The target is a VOC domain-containing protein.

Target sequence: MRLRHILIKVDDQDKALAFYTSVLGFVKKHDYDGGKARWLTVVSPDEADGAELVLEPNRDAPARAAQQALHDAQFPAALITSRDIQADFDRLAGRGVKFLGPPRRMGPVSAAFFDDTCGNFIVMAQQAG

Starting nanobody sequence, numbered sequentially along the chain: QVQLVESGGALVQPGGSLRLSCAASGFTDNDLYSRWYRQAPGKEREWVAGILIEVDSKKYEDSVKGRFTISRDDARNTVYLQMNSLKPEDTAVYYCAKLYLLAGFSLVDYWGQGTQVTVSS

Computed backbone of the complex, before any changes:
Amino acid sequence: MRLRHILIKVDDQDKALAFYTSVLGFVKKHDYDGGKARWLTVVSPDEADGAELVLEPNRDAPARAAQQALHDAQFPAALITSRDIQADFDRLAGRGVKFLGPPRRMGPVSAAFFDDTCGNFIVMAQQAG
Amino acid sequence: QVQLVESGGALVQPGGSLRLSCAASGFTDNDLYSRWYRQAPGKEREWVAGILIEVDSKKYEDSVKGRFTISRDDARNTVYLQMNSLKPEDTAVYYCAKLYLLAGFSLVDYWGQGTQVTVSS
Repeated sequence: MRLRHILIKVDDQDKALAFYTSVLGFVKKHDYDGGKARWLTVVSPDEADGAELVLEPNRDAPARAAQQALHDAQFPAALITSRDIQADFDRLAGRGVKFLGPPRRMGPVSAAFFDDTCGNFIVMAQQAG
Repeated sequence: QVQLVESGGALVQPGGSLRLSCAASGFTDNDLYSRWYRQAPGKEREWVAGILIEVDSKKYEDSVKGRFTISRDDARNTVYLQMNSLKPEDTAVYYCAKLYLLAGFSLVDYWGQGTQVTVSS
């Protein structure tokens, strides 16, 4: 068995694609319209055969309520790793990404938090040493 | 071993105040997200307040907003919940939880045993 597709809920798939690709620098891998739903995935540019992040629309009322509750509580929806968290922070903040603050050392890792504008808080982290 | 130690739960009259504390042994700076939950008898556990530690970002459930304040001591492993203007509906067991970001990017959630808060005359 292999983990291949991880779903993250987004309020608008076109907005999410633009954010995850043009702003964050991920690469669109699949974009299929099956008539009832759009299958939309992105990957890290250096992991083309890696796990795919599925940008899944959040249309069901119970699912929307759950996502909103986690976002309101600032509970992270996902963790993204960085090889140089300060360089990535500077680049993304310069592109208008809304971070809660600059990268900070948090025990064995450094982390920063941003809003993906799609209903999710994301933690970006780098191994400190 | 790592443990969360809660304190401050008591019997208090309506309108009174309490401060709850949640301290982690051996943890000083890798607490990503700390929060308080409460559970009244026969009810589901509900989120009360949370703090993203290093950015000092605080959020509250609507019914406690303006009455409760979550905080942390500077560069320490203790999180507080200051509870003012207490009402009988605040009666519950209060739990702290701390989400830790460990080496290898593991996210590990630790929970306290809970402390009883009773608001009655």

The structures and outcomes here come from a structural model, so they are plausible predictions that no measurement has confirmed.

## Variant 1: F105W

What happens when F105W enlarges an aromatic side chain in the binder's CDR3?

Prediction: The variant is inferior by the score, and the starting sequence remains the working design. F105 rests against the target's L79, T81, V109, A125, Q126 and Q127. With tryptophan, the binder cannot be placed reliably, perhaps because the double ring is too large for this patch.

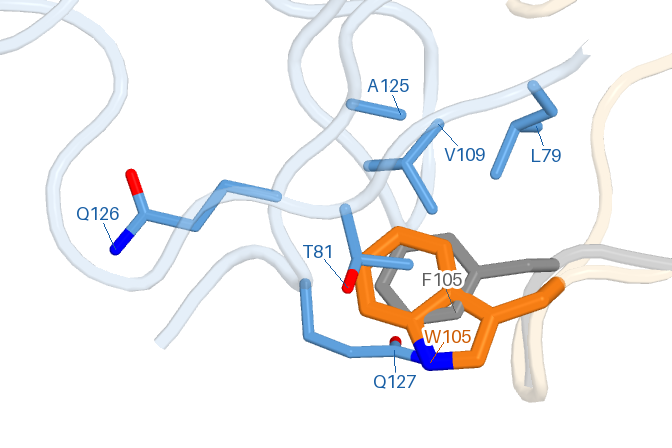
F105W beside target L79, T81, V109 and A125 to Q127, with the old side chain gray, the new one orange and target residues blue. In every panel, a dashed line is a polar contact in that particular model; only those that persist from model to model count as bonds in the text.

## Variant 2: N30V

How does the binder fare with N30V, a polar-to-hydrophobic substitution in CDR1?

Prediction: The effect is about neutral, and the working design is unchanged. N30 touches target P108. The variant's placement is uncertain, so it is unclear whether valine keeps that contact.

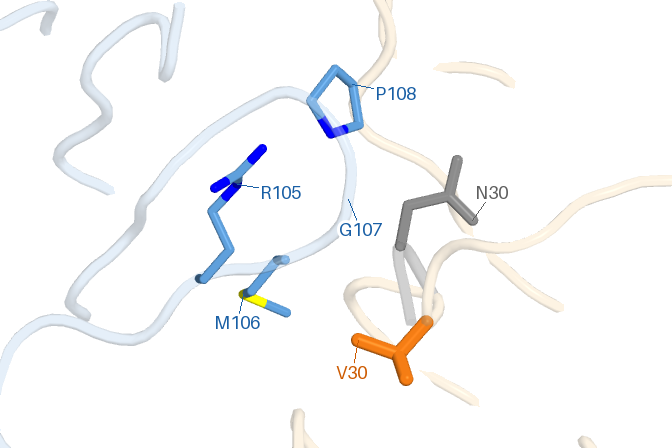
N30V, overlaid on the earlier design's pose, near target R105 to P108.

## Variant 3: F105V

What if F105V replaces the CDR3 ring with a small, branched side chain?

Prediction: The variant is roughly level with the working design and is not kept. Valine still meets target L79, T81 and Q127 but gives up V109, A125 and Q126. This suggests that the position does not require an aromatic ring.

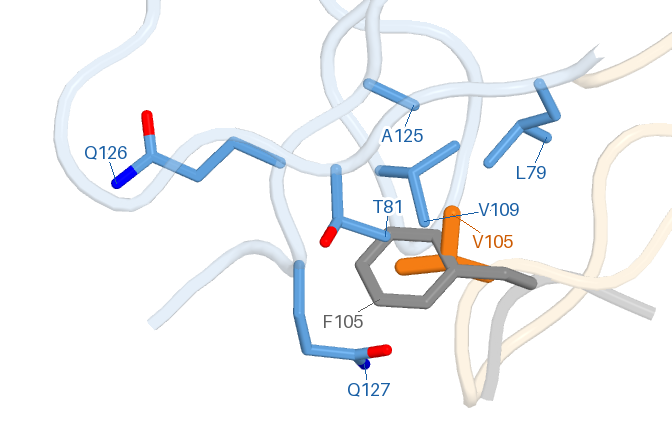
F105V with target L79, T81, V109 and A125 to Q127.

## Variant 4: E54R

What does reversing a charge in CDR2 with E54R do?

Prediction: It is predicted to be harmless but no real help, so E54 stays. Both side chains lie against target R104 and M106, and arginine brings a positive charge close to that of R104. Since the reversal matters so little, attraction between glutamate and R104 probably contributes little.

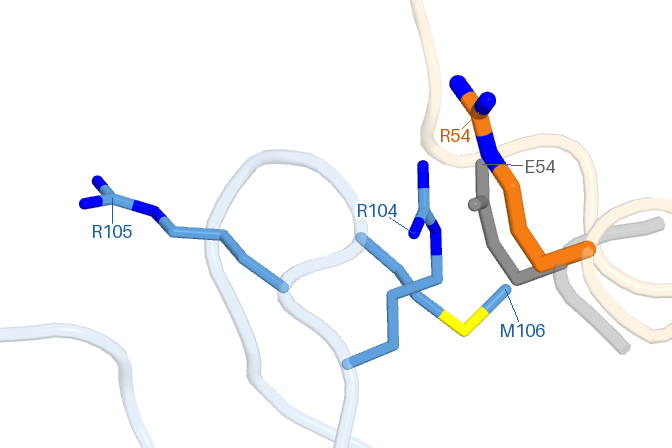
E54R beside target R104, R105 and M106.

## Variant 5: L102M and F105S

What follows from making L102M and F105S together in CDR3?

Prediction: The pair brings a predicted loss and is dropped. Binder L102 only grazes target P108 and V109, whereas F105 covers a broad patch that includes target L79 and V109. The variant has no dependable pose. Small, polar serine may leave that patch uncovered, but neither substitution is tested alone.

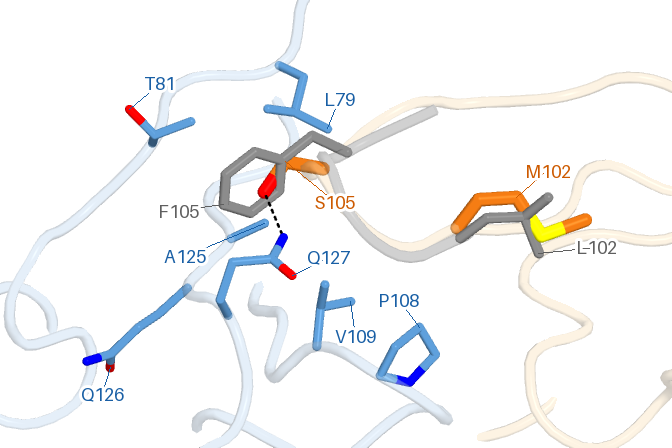
L102M and F105S with target L79, T81, P108, V109 and A125 to Q127.

## Variant 6: L32R and E54R

How do two arginines, L32R in CDR1 and E54R in CDR2, affect the design?

Prediction: Together they are predicted to be harmful, and neither is kept. Binder L32 sits against target M106 and F113, and E54 against R104 and M106; the new contacts cannot be modelled with confidence. Because E54R alone is neutral, suspicion falls on L32R or the combination. A charge probably suits the hydrophobic M106 and F113 poorly.

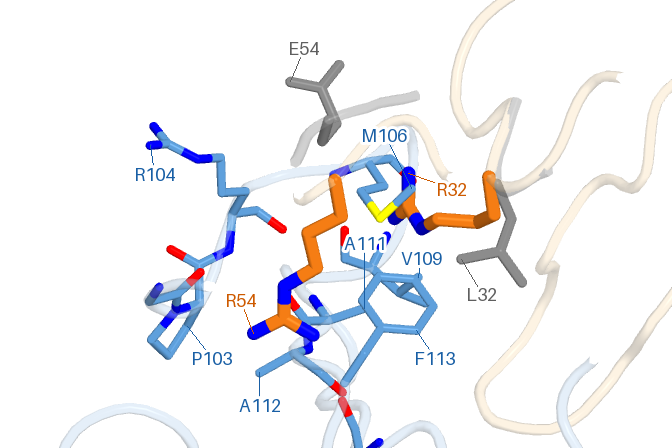
L32R and E54R, overlaid on the earlier design's pose, near target residues including R104, M106 and F113.

## Variant 7: N30H and F105H

What is the result of placing histidine in both CDR1 and CDR3, with N30H and F105H?

Prediction: By the score this variant is inferior, and the working design stands. Binder N30 contacts target P108 and F105 the patch around V109, but no reliable pose emerges for the histidines. A more polar ring at 105 may match that partly hydrophobic surface badly, although N30H could also contribute.

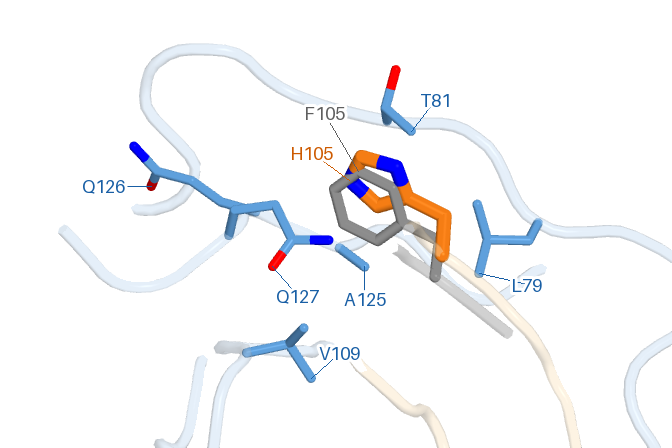
F105H beside target L79, T81, V109 and A125 to Q127.

## Variant 8: E54I

What happens when E54I puts a branched hydrocarbon in place of an acid in CDR2?

Prediction: This is a predicted gain, and the variant becomes the working design. I54 retains target R104 and M106, adds A112 and F113, and forms a hydrogen bond to R104 through its own backbone. Binder L32 meanwhile loses contact with M106. The site seems to reward close hydrophobic packing more than a charge of either sign.

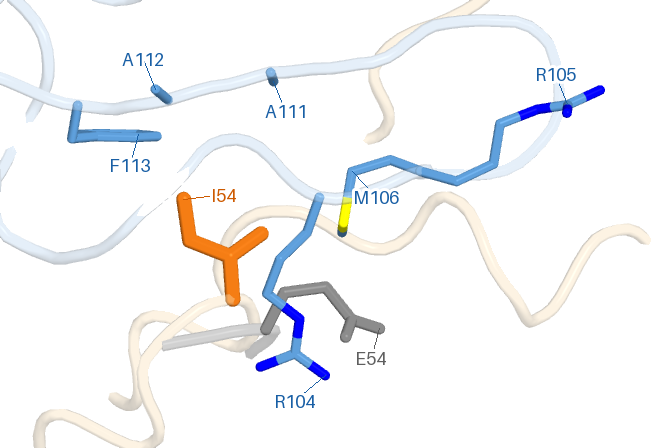
E54I with target R104 to M106 and A111 to F113.

## Variant 9: L102I

Does moving a side-chain branch in CDR3, with L102I, make a difference?

Prediction: The substitution is predicted to be harmful, so L102 stays. Leucine and isoleucine both merely brush target P108 and V109, and the contacts do not explain the result.

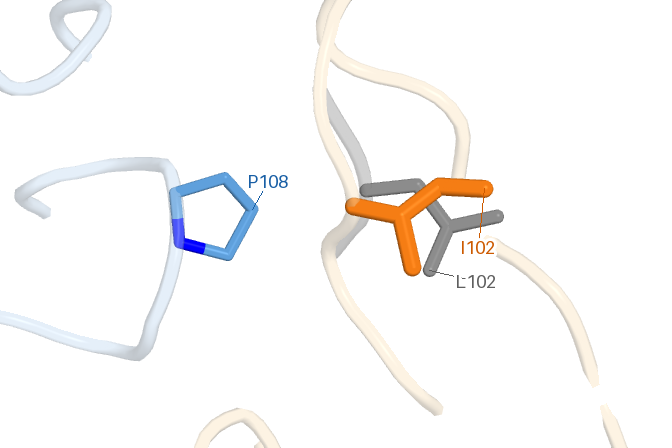
L102I near target P108.

## Variant 10: N30Q and I54F

How does the design respond to two larger side chains, N30Q in CDR1 and I54F in CDR2?

Prediction: A predicted loss results, and both are discarded. Binder Q30 leaves target P108 and only skims R104 and M106. F54 keeps R104 and M106 but loses A112, F113 and the backbone hydrogen bond, while binder L32 regains M106. The ring may fit less snugly than isoleucine, though either substitution could be responsible.

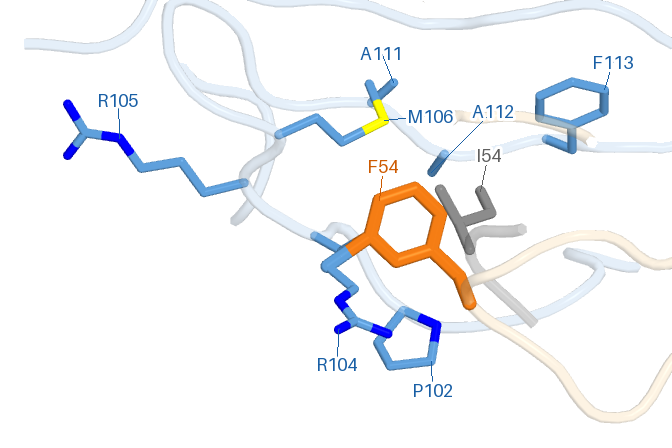
I54F among target residues including R104, M106, A112 and F113.

## Variant 11: I54D and F105M

What comes of pairing I54D in CDR2 with F105M in CDR3?

Prediction: The pair is inferior by the score and is not carried forward. No trustworthy pose shows what replaces the contacts of I54 and F105. Short, charged aspartate probably cannot reproduce isoleucine's packing against target M106, A112 and F113, but methionine's share in the result is unknown.

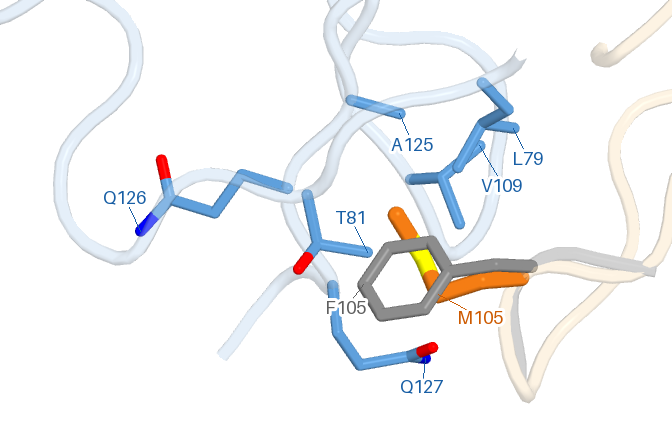
F105M with target L79, T81, V109 and A125 to Q127.

## Variant 12: R35Y and G104H

What if R35Y in CDR1 and G104H in CDR3 each introduce a ring?

Prediction: Little changes by the score, and the working design stays as it is. Tyrosine lies against target F75, as arginine does. H104 loses glycine's backbone hydrogen bond to target Q127 and makes only faint contact there. Both substitutions may be tolerated, or their effects may cancel.

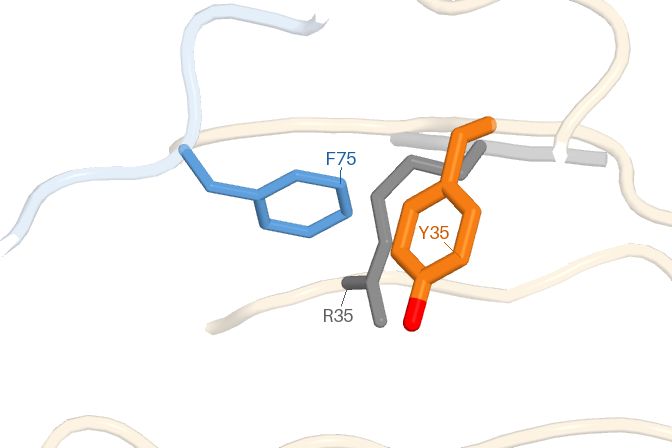
R35Y beside target F75.

## Variant 13: L52A and I53V

How does trimming neighbouring CDR2 residues, with L52A and I53V, turn out?

Prediction: It gives a predicted loss and is set aside. Binder L52 presses against target Q74 and F113, which alanine scarcely reaches. Position 53 stays marginal, shifting from target M106 to R104. New contacts from binder I54 to target A111 and binder K59 to target A73 do not compensate. The missing leucine bulk is a plausible cause, though it is not isolated.

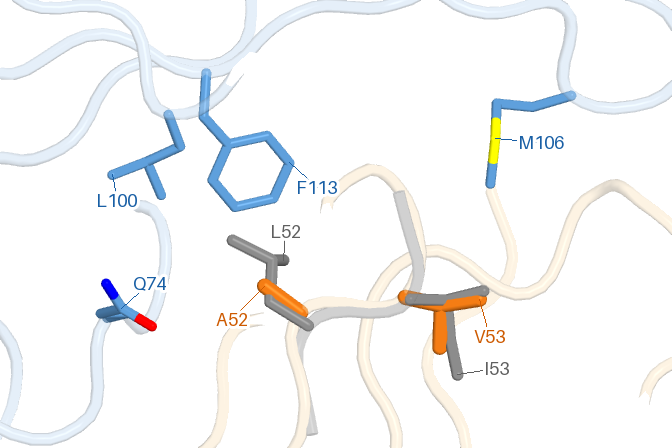
L52A and I53V with target Q74, L100, M106 and F113.

## Variant 14: Y33L

What happens when Y33L exchanges a CDR1 tyrosine for a smaller aliphatic residue?

Prediction: The predicted gain is large, and Y33L joins the working design. Y33 contacts target F75 and hydrogen-bonds to the backbone of A73. Leucine gives up that bond but nestles against both Q74 and F75, and binder L32 recovers its contact with target M106. A better fit here appears to outweigh the hydrogen bond.

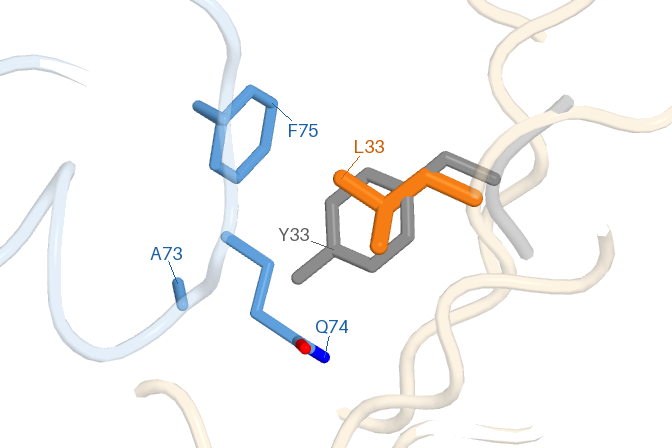
Y33L beside target A73, Q74 and F75.

## Variant 15: V55A and F105L

What is the effect of two smaller side chains, V55A in CDR2 and F105L in CDR3?

Prediction: The variant is superior by the score, and both substitutions are kept. A55 maintains valine's contact with target L100, while L105 holds all of phenylalanine's partners except L79. Elsewhere, binder N30 gains a hydrogen bond to the backbone of target M106, and binder L52 and I54 reach target L100 and A111, respectively. Reduced bulk may let the loops settle closer, but neither substitution can be credited alone.

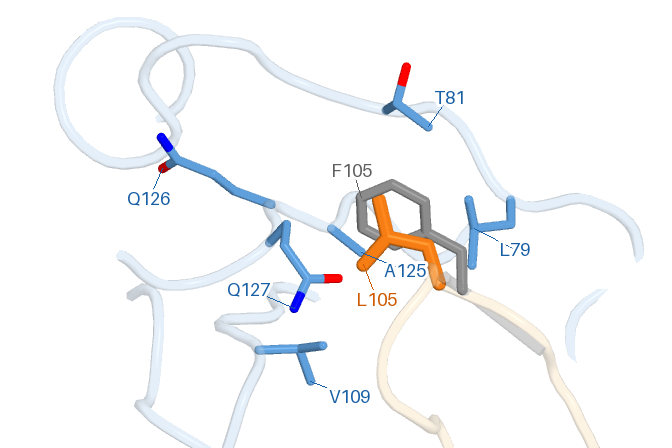
F105L with target L79, T81, V109 and A125 to Q127.

## What the target wants from a binder

The best design overall is variant 15, which carries Y33L, E54I, V55A and F105L. It is far superior to the start by the score, and its interface is modelled with confidence.

Final sequence: QVQLVESGGALVQPGGSLRLSCAASGFTDNDLLSRWYRQAPGKEREWVAGILIIADSKKYEDSVKGRFTISRDDARNTVYLQMNSLKPEDTAVYYCAKLYLLAGLSLVDYWGQGTQVTVSS

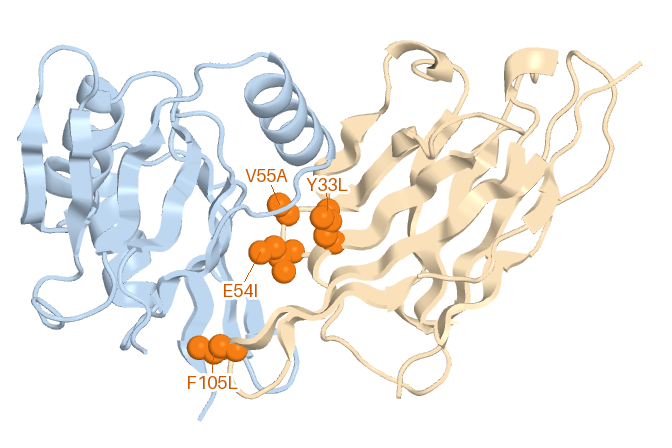
The whole final complex, with the target pale blue, the binder pale orange and the side chains that differ from the start as orange spheres.

The predictions favor medium-sized, branched hydrophobic side chains at the binder's main contact positions: leucine at 33 against target Q74 and F75, and isoleucine at 54 against target R104, M106, A111 and A112. The best design also keeps leucine at 52 against target L100 and F113, and has a small alanine at 55. Its leucine at 105 covers target T81, V109 and A125 to Q127, a site that also accepts valine or phenylalanine.

Modelled hydrogen bonds surround this packing, from binder D29 and N30 to the backbone of target G107 and M106, from binder S57 to target Q74, and from the backbone of binder G104 to target Q127.

The predictions disfavor tryptophan at binder position 105 and isoleucine at 102, and prefer leucine to tyrosine at 33 despite the lost hydrogen bond. Less firmly, because the evidence comes from paired substitutions, they argue against arginine at 32, alanine at 52, phenylalanine or aspartate at 54, and polar side chains at 105.